A 63-residue minibinder on a Comamonas Vgr related protein, one replacement at a time

The starting design was a small protein of three strands and two helices, modelled against a Vgr related protein from Comamonas. Vgr proteins are best known as parts of the spike of the bacterial type VI secretion system. The sequences below are numbered from the first residue of each chain.

Target, Vgr related protein: MPVEAGFVQRLFGTALDELLPGMRLHVRRLGDTRRALSLGGGHIYLPRSFFEHADPHRPLRLAHPVVAGVFAHELLHQWQRLQGRAVTWEAFGLHLRAACLRRDPYHYQACADPQQMLQCFLDASVEQQGQIWQDHVQALVQGQPLACMCLIAGHVHQAQAGRTMPGQSRPGQSSKD

Starting design, the binder: MKKRYSVLLFVSGSGPIVMAVSNDEEEIERAKREAREEYGDNLVEIFFDDEEEAREFARRFEN

This is the structural model for those sequences.
Amino acid sequence: MPVEAGFVQRLFGTALDELLPGMRLHVRRLGDTRRALSLGGGHIYLPRSFFEHADPHRPLRLAHPVVAGVFAHELLHQWQRLQGRAVTWEAFGLHLRAACLRRDPYHYQACADPQQMLQCFLDASVEQQGQIWQDHVQALVQGQPLACMCLIAGHVHQAQAGRTMPGQSRPGQSSKD
Amino acid sequence: MKKRYSVLLFVSGSGPIVMAVSNDEEEIERAKREAREEYGDNLVEIFFDDEEEAREFARRFEN
Repeated sequence: MPVEAGFVQRLFGTALDELLPGMRLHVRRLGDTRRALSLGGGHIYLPRSFFEHADPHRPLRLAHPVVAGVFAHELLHQWQRLQGRAVTWEAFGLHLRAACLRRDPYHYQACADPQQMLQCFLDASVEQQGQIWQDHVQALVQGQPLACMCLIAGHVHQAQAGRTMPGQSRPGQSSKD
Repeated sequence: MKKRYSVLLFVSGSGPIVMAVSNDEEEIERAKREAREEYGDNLVEIFFDDEEEAREFARRFEN
């Protein structure tokens, strides 16, 4: 997957390097096949239409802002797992509460100030972080980068797995939560 | 006895995915087997007395 690996390196630098050899892109086949999902170990499931000519043997349509943004969202969930977040359990609680309260689990308040936007990102839920990153990447692909995202981009680019917690479990396994 | 509707969810890092909405126990058990084989064991089943209530709940996971 050279096209996707280049995309990952441009967005995350080396932060996802330990996942890249095992990363697998799958076509969604079960449940609501219009949604992307991310499992541990770098397994990412995407709608068939996200692949060139709807062909899973072809590269993702990363020139399309929505495709790039959704893919980046799922990649951020892999990044969050590497940072030690209990993504599966956090996401489950978030979505269940949002469903009961009829709220949008992805919604965040945008800030023009880059330092405030960074603090918002650091304090955000796993889905809000995903949405912030998705909006950032969509804007990049559209040729209209968001200045408020510059500190977030630097933060994500500089993060490294295992740096903060020696002896922690390997990334990508949500069951370790 | 009144058959209850199940909303079967697979729980992933991207949030719950609706696998089935049904009052047919065989359909639900088949959906569980398929989900386990494709994705894994993180399944949650939530019961409702009313079909419309079950389907409305499930729609809340479809953005």

All the structures here, and every effect on binding, were computed by a structure prediction model; none was measured in a laboratory.

The starting design lay across two kinds of surface. On one side was a target strand, L37 to L39, with the nearby loop residue L30. On the other were target helices presenting F92, H95, L96 and A99. The binder's strand 1 brought F10 to the target's L39 and V11 to T88 and F92. In the loop that followed, the backbone of G13 hydrogen-bonded to the backbone of the target's S38, while S14 hydrogen-bonded to E74 and to the backbone of S38. P16, at the start of strand 2, sat against F92 and H95. Helix 1 supplied Y39, which lay among L30, L37, L39 and Y45. Near the end of helix 2, R60 and F61 met the target around A99. Each design below changed one or two binder residues of the best design so far, called the reference.

The first design carried the replacement F61->R, near the end of helix 2. Predicted binding was reduced, and the reference stayed as it was. F61 had rested against the target's H95 and A99, and its backbone had hydrogen-bonded to R35. The model could not place R61 with confidence, so its new contacts are unknown. A likely reason for the loss is that a charged side chain is a poor substitute for a nonpolar ring beside A99.

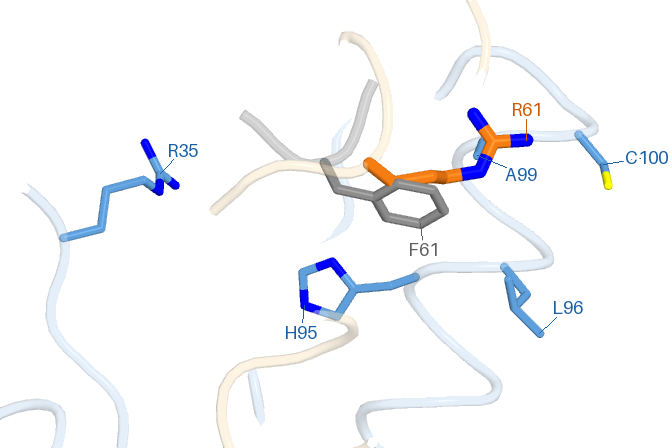
F61->R near the target's R35, H95, L96, A99 and C100, with the old side chain in gray, the new one in orange and the target's residues in blue. Dashes in these pictures mark polar contacts in a single prediction; a bond that most other predictions lack is treated as absent in the text.

The second design combined F57->V/F61->Y, both on helix 2. The modelled interface deteriorated, and the reference was kept. F57 had made only light contact with the target's L96, whereas F61 had the fuller contacts just described. Neither new side chain was positioned reliably. Tyrosine keeps the aromatic ring but adds a polar hydroxyl, which may have suited this nonpolar spot less well. The smaller V57 could equally have contributed, and the pair does not separate them.

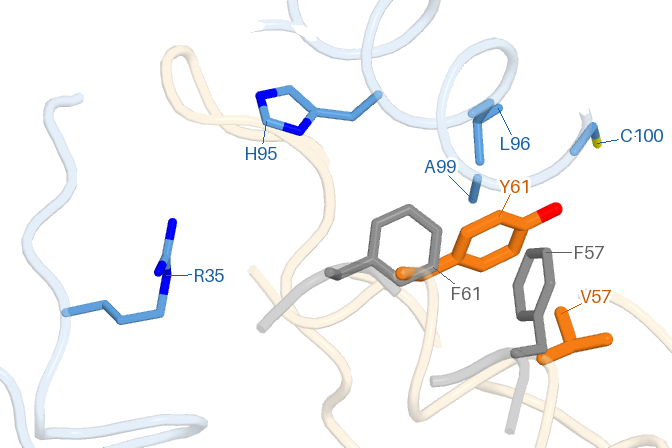
F57->V/F61->Y near the target's R35, H95, L96, A99 and C100.

Next came S12->T/A35->F, one replacement in the loop after strand 1 and one on helix 1. The pair was expected to hurt binding, so neither was carried forward. S12 had sat in light contact with several target residues, among them L37, S38, L39 and T88, and A35 had lightly touched L30. The model gave no dependable position for T12 or F35. Both new side chains are larger than the old ones, and crowding is a plausible cause, though which residue mattered more is unknown.

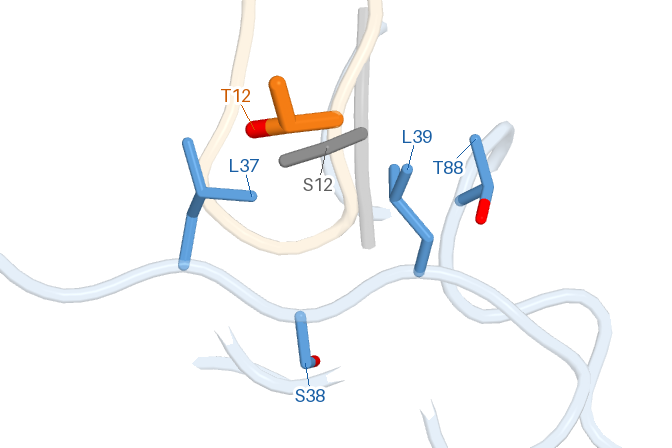
S12->T near the target's L37, S38, L39 and T88.

The fourth design made a single replacement, G13->Q, in the same loop. It brought a predicted gain, and Q13 became part of the reference. Glycine had offered only its backbone, hydrogen-bonded to the backbone of the target's S38. That bond survived, and the new side chain added hydrogen bonds to S38 and to the backbone of G40, along with contacts to S38, L39 and V87. S12 also settled against L37. The improvement probably came from a long polar side chain that could hydrogen-bond where there had been no side chain at all.

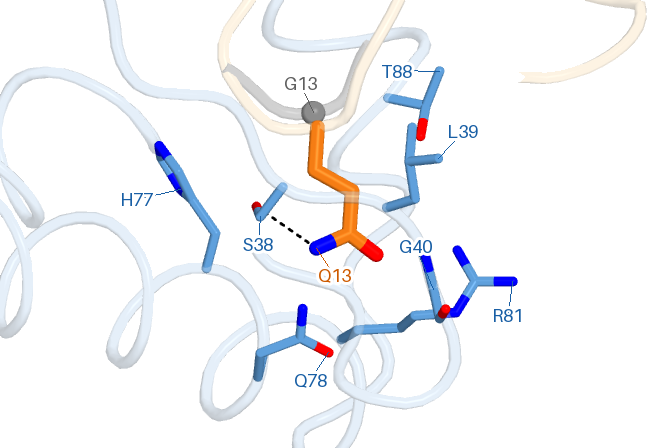
G13->Q near the target's S38, L39, G40, H77, Q78, R81 and T88.

The fifth design paired F61->L/E62->N, at the end of helix 2 and just beyond it. Predicted affinity rose, and both replacements entered the reference. L61 kept the backbone hydrogen bond to the target's R35 and the contacts with H95 and A99, though it gave up one with L96. E62 had lightly touched D32 and R35; N62 hydrogen-bonded to D32. Nearby, F57 now reached A99. One reasonable inference is that removing a negative charge from beside the acidic D32 helped, but the two replacements were never tested apart, so L61 may deserve some or all of the credit.

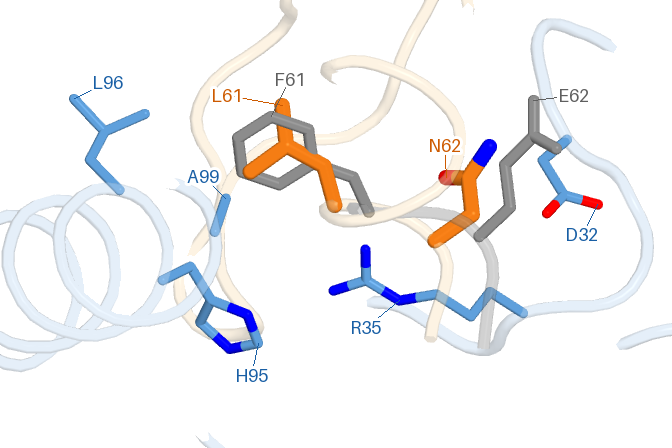
F61->L/E62->N near the target's D32, R35, H95, L96 and A99.

The sixth design tried S12->Y/N62->L. Predicted binding fell sharply, and the reference was unchanged. S12 had been resting against the target's L37, and N62 had been hydrogen-bonded to D32. Neither Y12 nor L62 could be located with confidence. Leucine cannot form the side-chain hydrogen bond that asparagine made to D32, and tyrosine is far bulkier than serine. Either change could have done the damage.

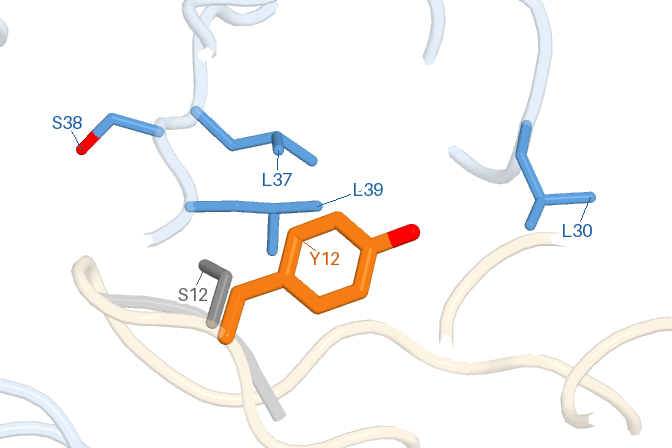
S12->Y near the target's L30, L37, S38 and L39.

P16->E followed, at the start of strand 2. It caused a large predicted loss, and P16 was retained. The proline had lain against the target's F92 and H95, with its backbone hydrogen-bonded to R35. E16 had no trustworthy position in the model. A negative charge is a poor match for a place where a nonpolar side chain had faced the ring of F92, which may account for much of the drop.

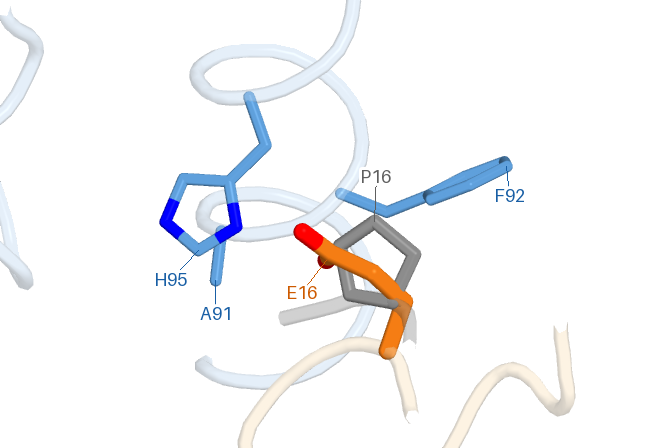
P16->E near the target's A91, F92 and H95.

The eighth design joined V18->S/N42->Y, on strand 2 and in the loop before strand 3. The modelled interface deteriorated, and neither replacement was kept. V18 had only skimmed the target's G31 and D32, and S18 did the same. N42 had lightly touched T88, but Y42 held no steady contact. The larger shifts were elsewhere. S12 lost L37, Q13 lost its hydrogen bond to the backbone of G40, and E34 lost L30, while I17 gained T33 and N62 gained hydrogen bonds at D32 and T33. The losses may have outweighed the gains, but the contacts do not show which replacement set them off.

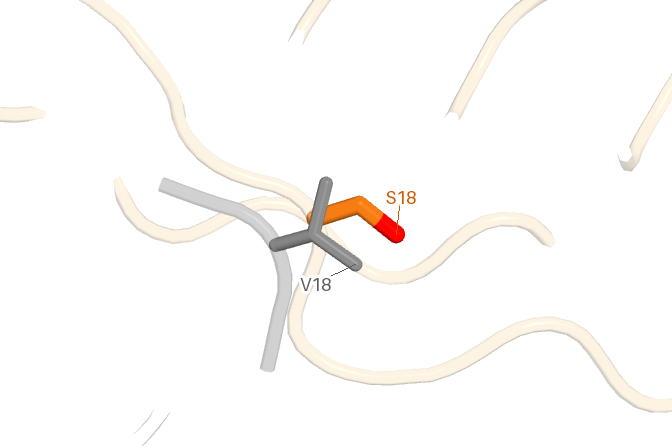
V18->S on strand 2, where no target residue lies close enough to be drawn.

In the ninth design, Y39->E/L61->W altered both helices. The predicted loss was large, and the reference stood. Y39 had been one of the busiest binder residues, hydrogen-bonded to the target's R28 and to the backbone of L30 and in contact with L30, L37 and Y45. L61 had rested against H95 and A99. The model was unsure of both replacements. Glutamate has neither the ring nor the nonpolar surface that tyrosine had set against those leucines, a probable part of the cost. Tryptophan, much larger than leucine, may have added to it.

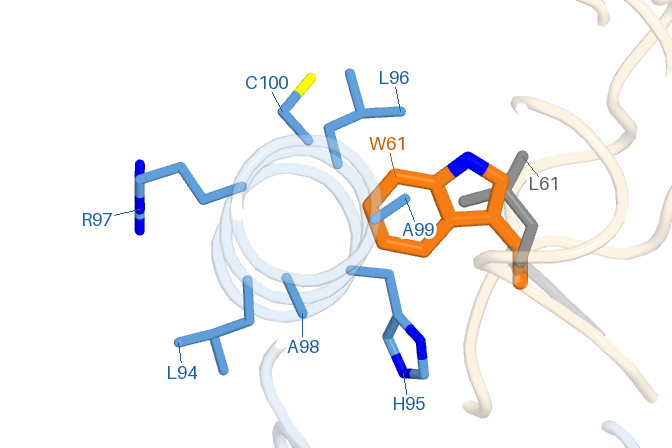
L61->W, laid onto the earlier design's pose, near the target's L94, H95, L96, R97, A98, A99 and C100.

The tenth design carried G15->W/V18->L. Predicted affinity fell a long way, and both original residues remained. G15 sat in the loop before strand 2, in light contact with the target's A91, H95 and E127, and V18 grazed G31 and D32. Neither new side chain had a clear position. Glycine has no side chain and tryptophan has the largest of all, so a clash at position 15 is the likelier explanation, although V18->L was never tried alone.

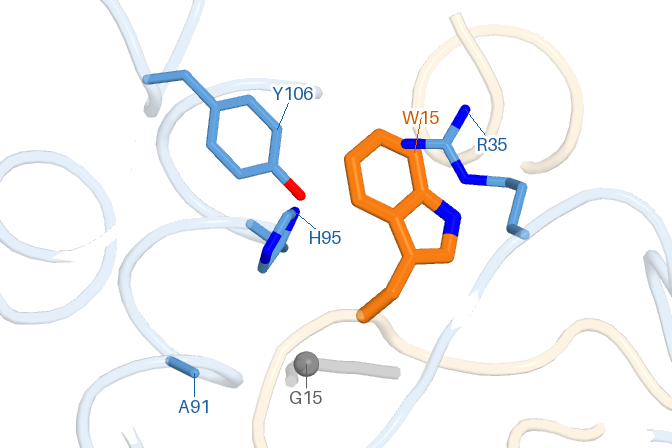
G15->W near the target's R35, A91, H95 and Y106.

L9->F, on strand 1, was the eleventh design. It was expected to hurt binding badly, so L9 stayed. Yet the new ring made firmer contact with the target's F92 than leucine had, and E38 gained a salt bridge with R29. Against that, S14 and P16 both lost backbone hydrogen bonds to R35, and S12 lost its contact with L37. Perhaps the larger side chain shifted the neighboring loop. The case shows that a better local contact need not mean a better interface.

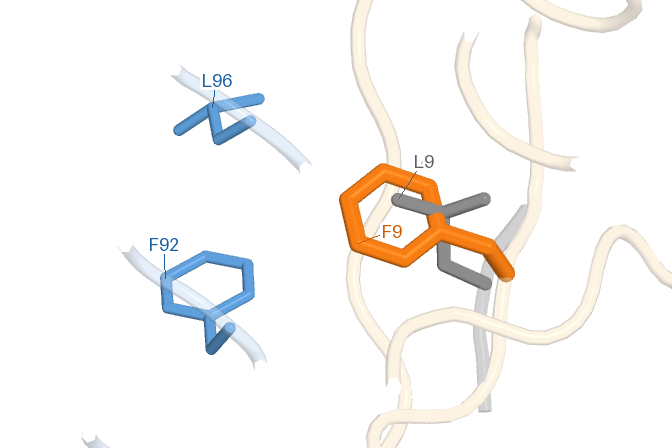
L9->F near the target's F92 and L96.

The twelfth design returned to two earlier positions with S12->H/A35->H. Predicted binding was greatly reduced, and nothing was carried forward. S12 had rested against the target's L37, and A35 had lightly touched L30. Neither histidine was placed reliably. As with the earlier pairs at position 12, the side chains grew, which again points to limited room without showing which site suffered.

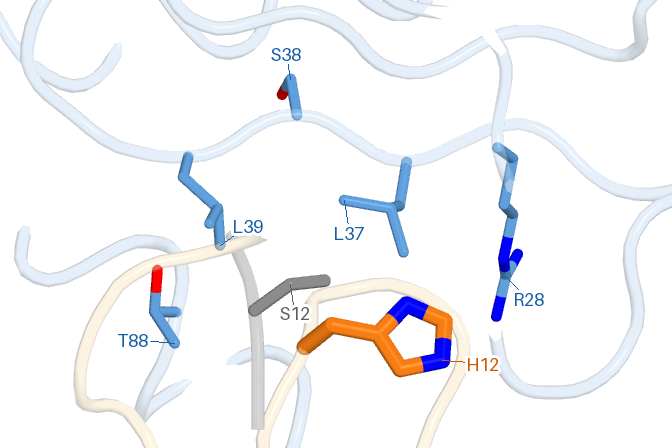
S12->H near the target's R28, L37, S38, L39 and T88.

The thirteenth design combined L9->W/R60->E. The modelled interface deteriorated severely, and the reference was left alone. R60, on helix 2, had hydrogen-bonded to the backbone of the target's A99 and lain along A99 and R102, despite sharing a positive charge with R102. On charge alone, E60 might have looked attractive there. The model gave no clear position for E60 or W9, however, so the contacts cannot explain the result. The bulk of W9 is one suspect, given the outcome of L9->F.

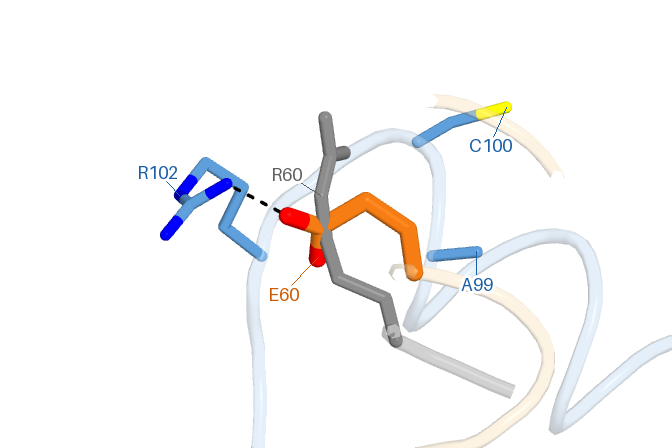
R60->E near the target's A99, C100 and R102.

The fourteenth design held S12->D/I17->V. A large loss was predicted, and both residues reverted. S12 and I17 had each been in contact with the target's L37. Their replacements had no confident placement. A negative charge close to L37 looks unfavorable, whereas valine is only slightly smaller than isoleucine and just as nonpolar. That makes S12->D the likelier culprit, though this pair alone cannot prove it.

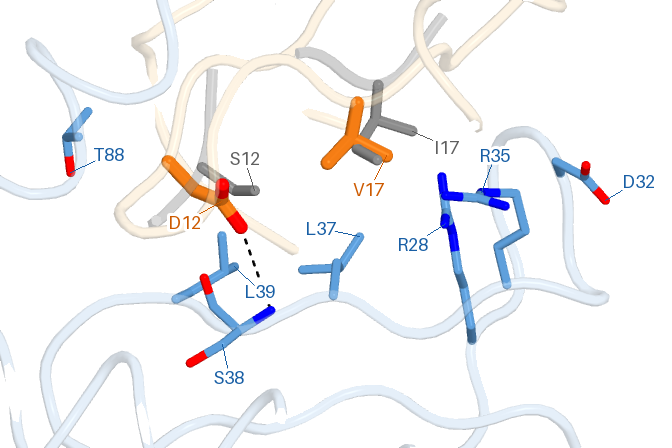
S12->D/I17->V near the target's R28, D32, R35, L37, S38, L39 and T88.

V11->P, on strand 1, was the fifteenth design. Predicted binding was improved, and P11 joined the reference. The proline kept valine's contact with the target's F92. Around it, L9 also came to rest on F92, Q13 reached H77, and L61 regained L96. Some contacts went the other way: S12 left L37, Q13 lost its hydrogen bond to the backbone of G40, and P16 lost its backbone hydrogen bond to R35. A compact nonpolar side chain evidently still suited F92, but the contacts do not fully explain the gain.

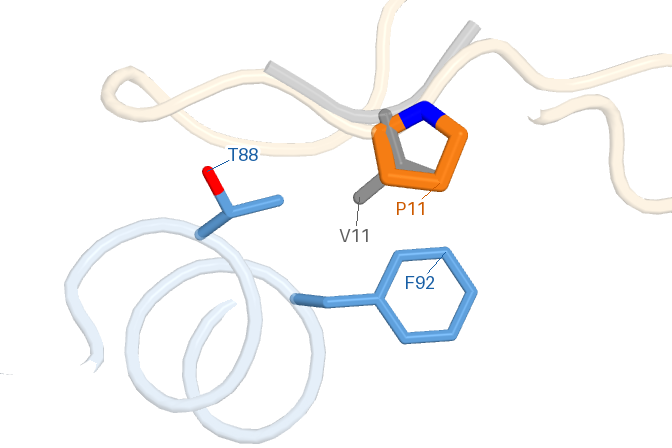
V11->P near the target's T88 and F92.

The sixteenth design replaced the last residue, N63->V. Predicted binding was essentially unchanged, and N63 was kept. Asparagine had lightly touched the target's Y106, and valine lightly touched R35, P105 and Y106. R60 lost its hydrogen bond to the backbone of A99. The slight extra contact and that lost bond may have roughly cancelled.

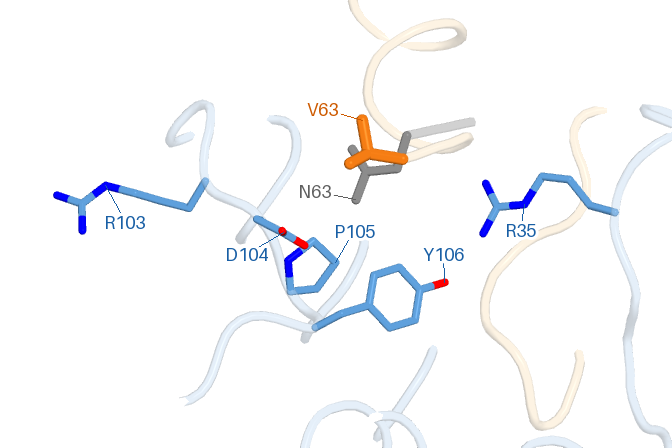
N63->V near the target's R35, R103, D104, P105 and Y106.

The seventeenth design revisited strand 2 with P16->M. The predicted loss was again large, and P16 remained. This time the new side chain was well placed. M16 kept the contacts with the target's F92 and H95 and added L96. The damage appeared farther away, where M19 lost L30 and Y39 lost both L37 and its hydrogen bond to R28. Since methionine is nonpolar, charge cannot be the whole story at this position, and the local contacts do not explain the drop.

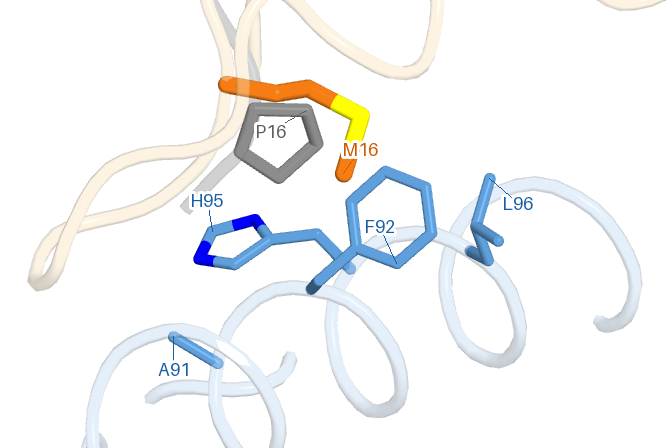
P16->M near the target's A91, F92, H95 and L96.

The eighteenth design paired I17->V/E45->G, on strands 2 and 3. Predicted affinity rose, and both replacements joined the reference. I17 had rested against the target's L37, while V17 made only light contact with R28, L30, G31 and L37. Position 45 had no steady contact before or after. N62 gained a backbone hydrogen bond to R35. These contacts do not account clearly for the gain, and the two replacements cannot be separated. The result does show that V17 can sit in an improved design, which strengthens the suspicion against S12->D in the earlier pair.

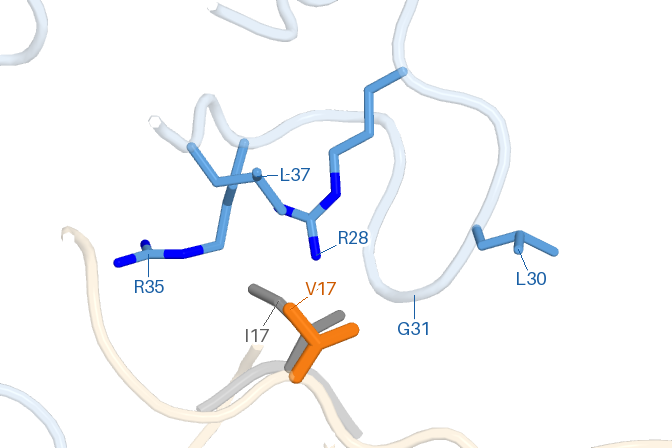
I17->V near the target's R28, L30, G31, R35 and L37.

The last design carried V44->F, on strand 3. It left predicted binding about the same, and V44 stayed. Valine had rested against the target's F92; phenylalanine kept that contact and added W89. More aromatic surface brought no clear predicted benefit here.

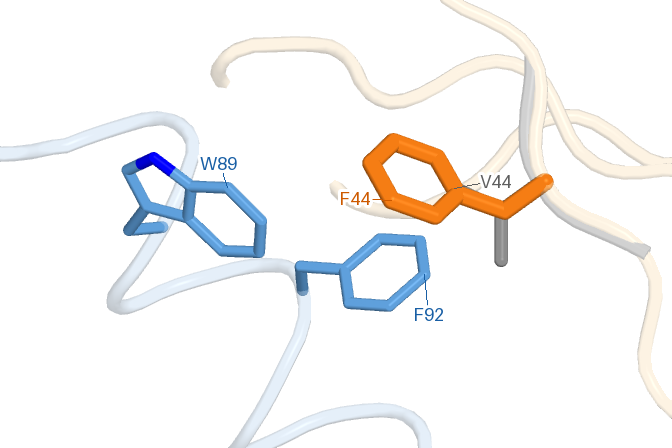
V44->F near the target's W89 and F92.

The overall best was therefore the eighteenth design, with V11->P, G13->Q, I17->V, E45->G, F61->L and E62->N together. Its predicted binding was much improved over the start, and its modelled interface was confident.

Final design, the binder: MKKRYSVLLFPSQSGPVVMAVSNDEEEIERAKREAREEYGDNLVGIFFDDEEEAREFARRLNN

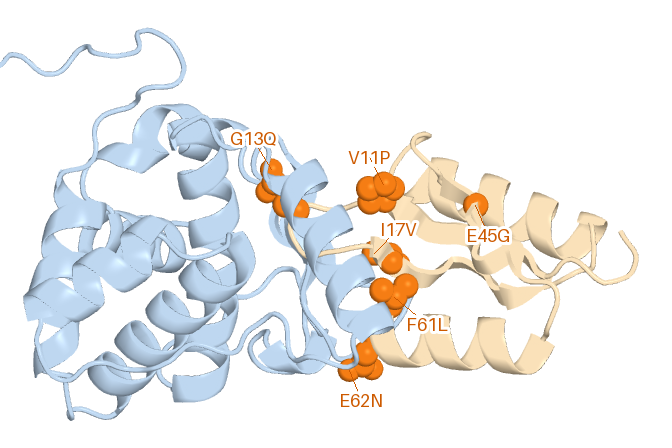
The whole final complex, with the target in pale blue, the binder in pale orange and the side chains that differ from the start as orange spheres.

Taken together, the predictions favor a binder that sets compact nonpolar side chains against the target's helices. In the final model, L9, P11, P16 and V44 met F92, while F57 and L61 gathered around L96 and A99. Proline was favored at 16, where both a charged and a flexible nonpolar replacement were costly. Leucine was favored at 61, although it was tested only alongside E62->N; arginine there was expected to hurt, and tyrosine and tryptophan fared poorly in pairs. At position 9, leucine looked better than phenylalanine, and tryptophan did badly in a pair.

Along the target strand, the predictions favor hydrogen bonding combined with nonpolar contact. Q13 was the clearest single gain, bonding to S38 through both backbone and side chain. S14 bonded to E74 and to the backbone of S38, and Y39 covered L30, L37, L39 and Y45 while bonding to the backbone of L30. S14 was never replaced, and Y39 was changed only within a pair, so their importance is inferred mainly from their contacts. At the far edge, R60 bonded to the backbone of A99, and N62 and N63 bonded to R35 and R28. Asparagine at 62 avoids a negative charge near D32, but its separate value is untested.

The predictions advise against bulk or charge at position 12, where every replacement of serine fell within a losing pair, and against a large side chain at 15, with the same caution. They also warn against judging a replacement by its own contacts alone: L9->F and P16->M both gained contact where they sat, yet the interface as a whole was predicted to be much worse.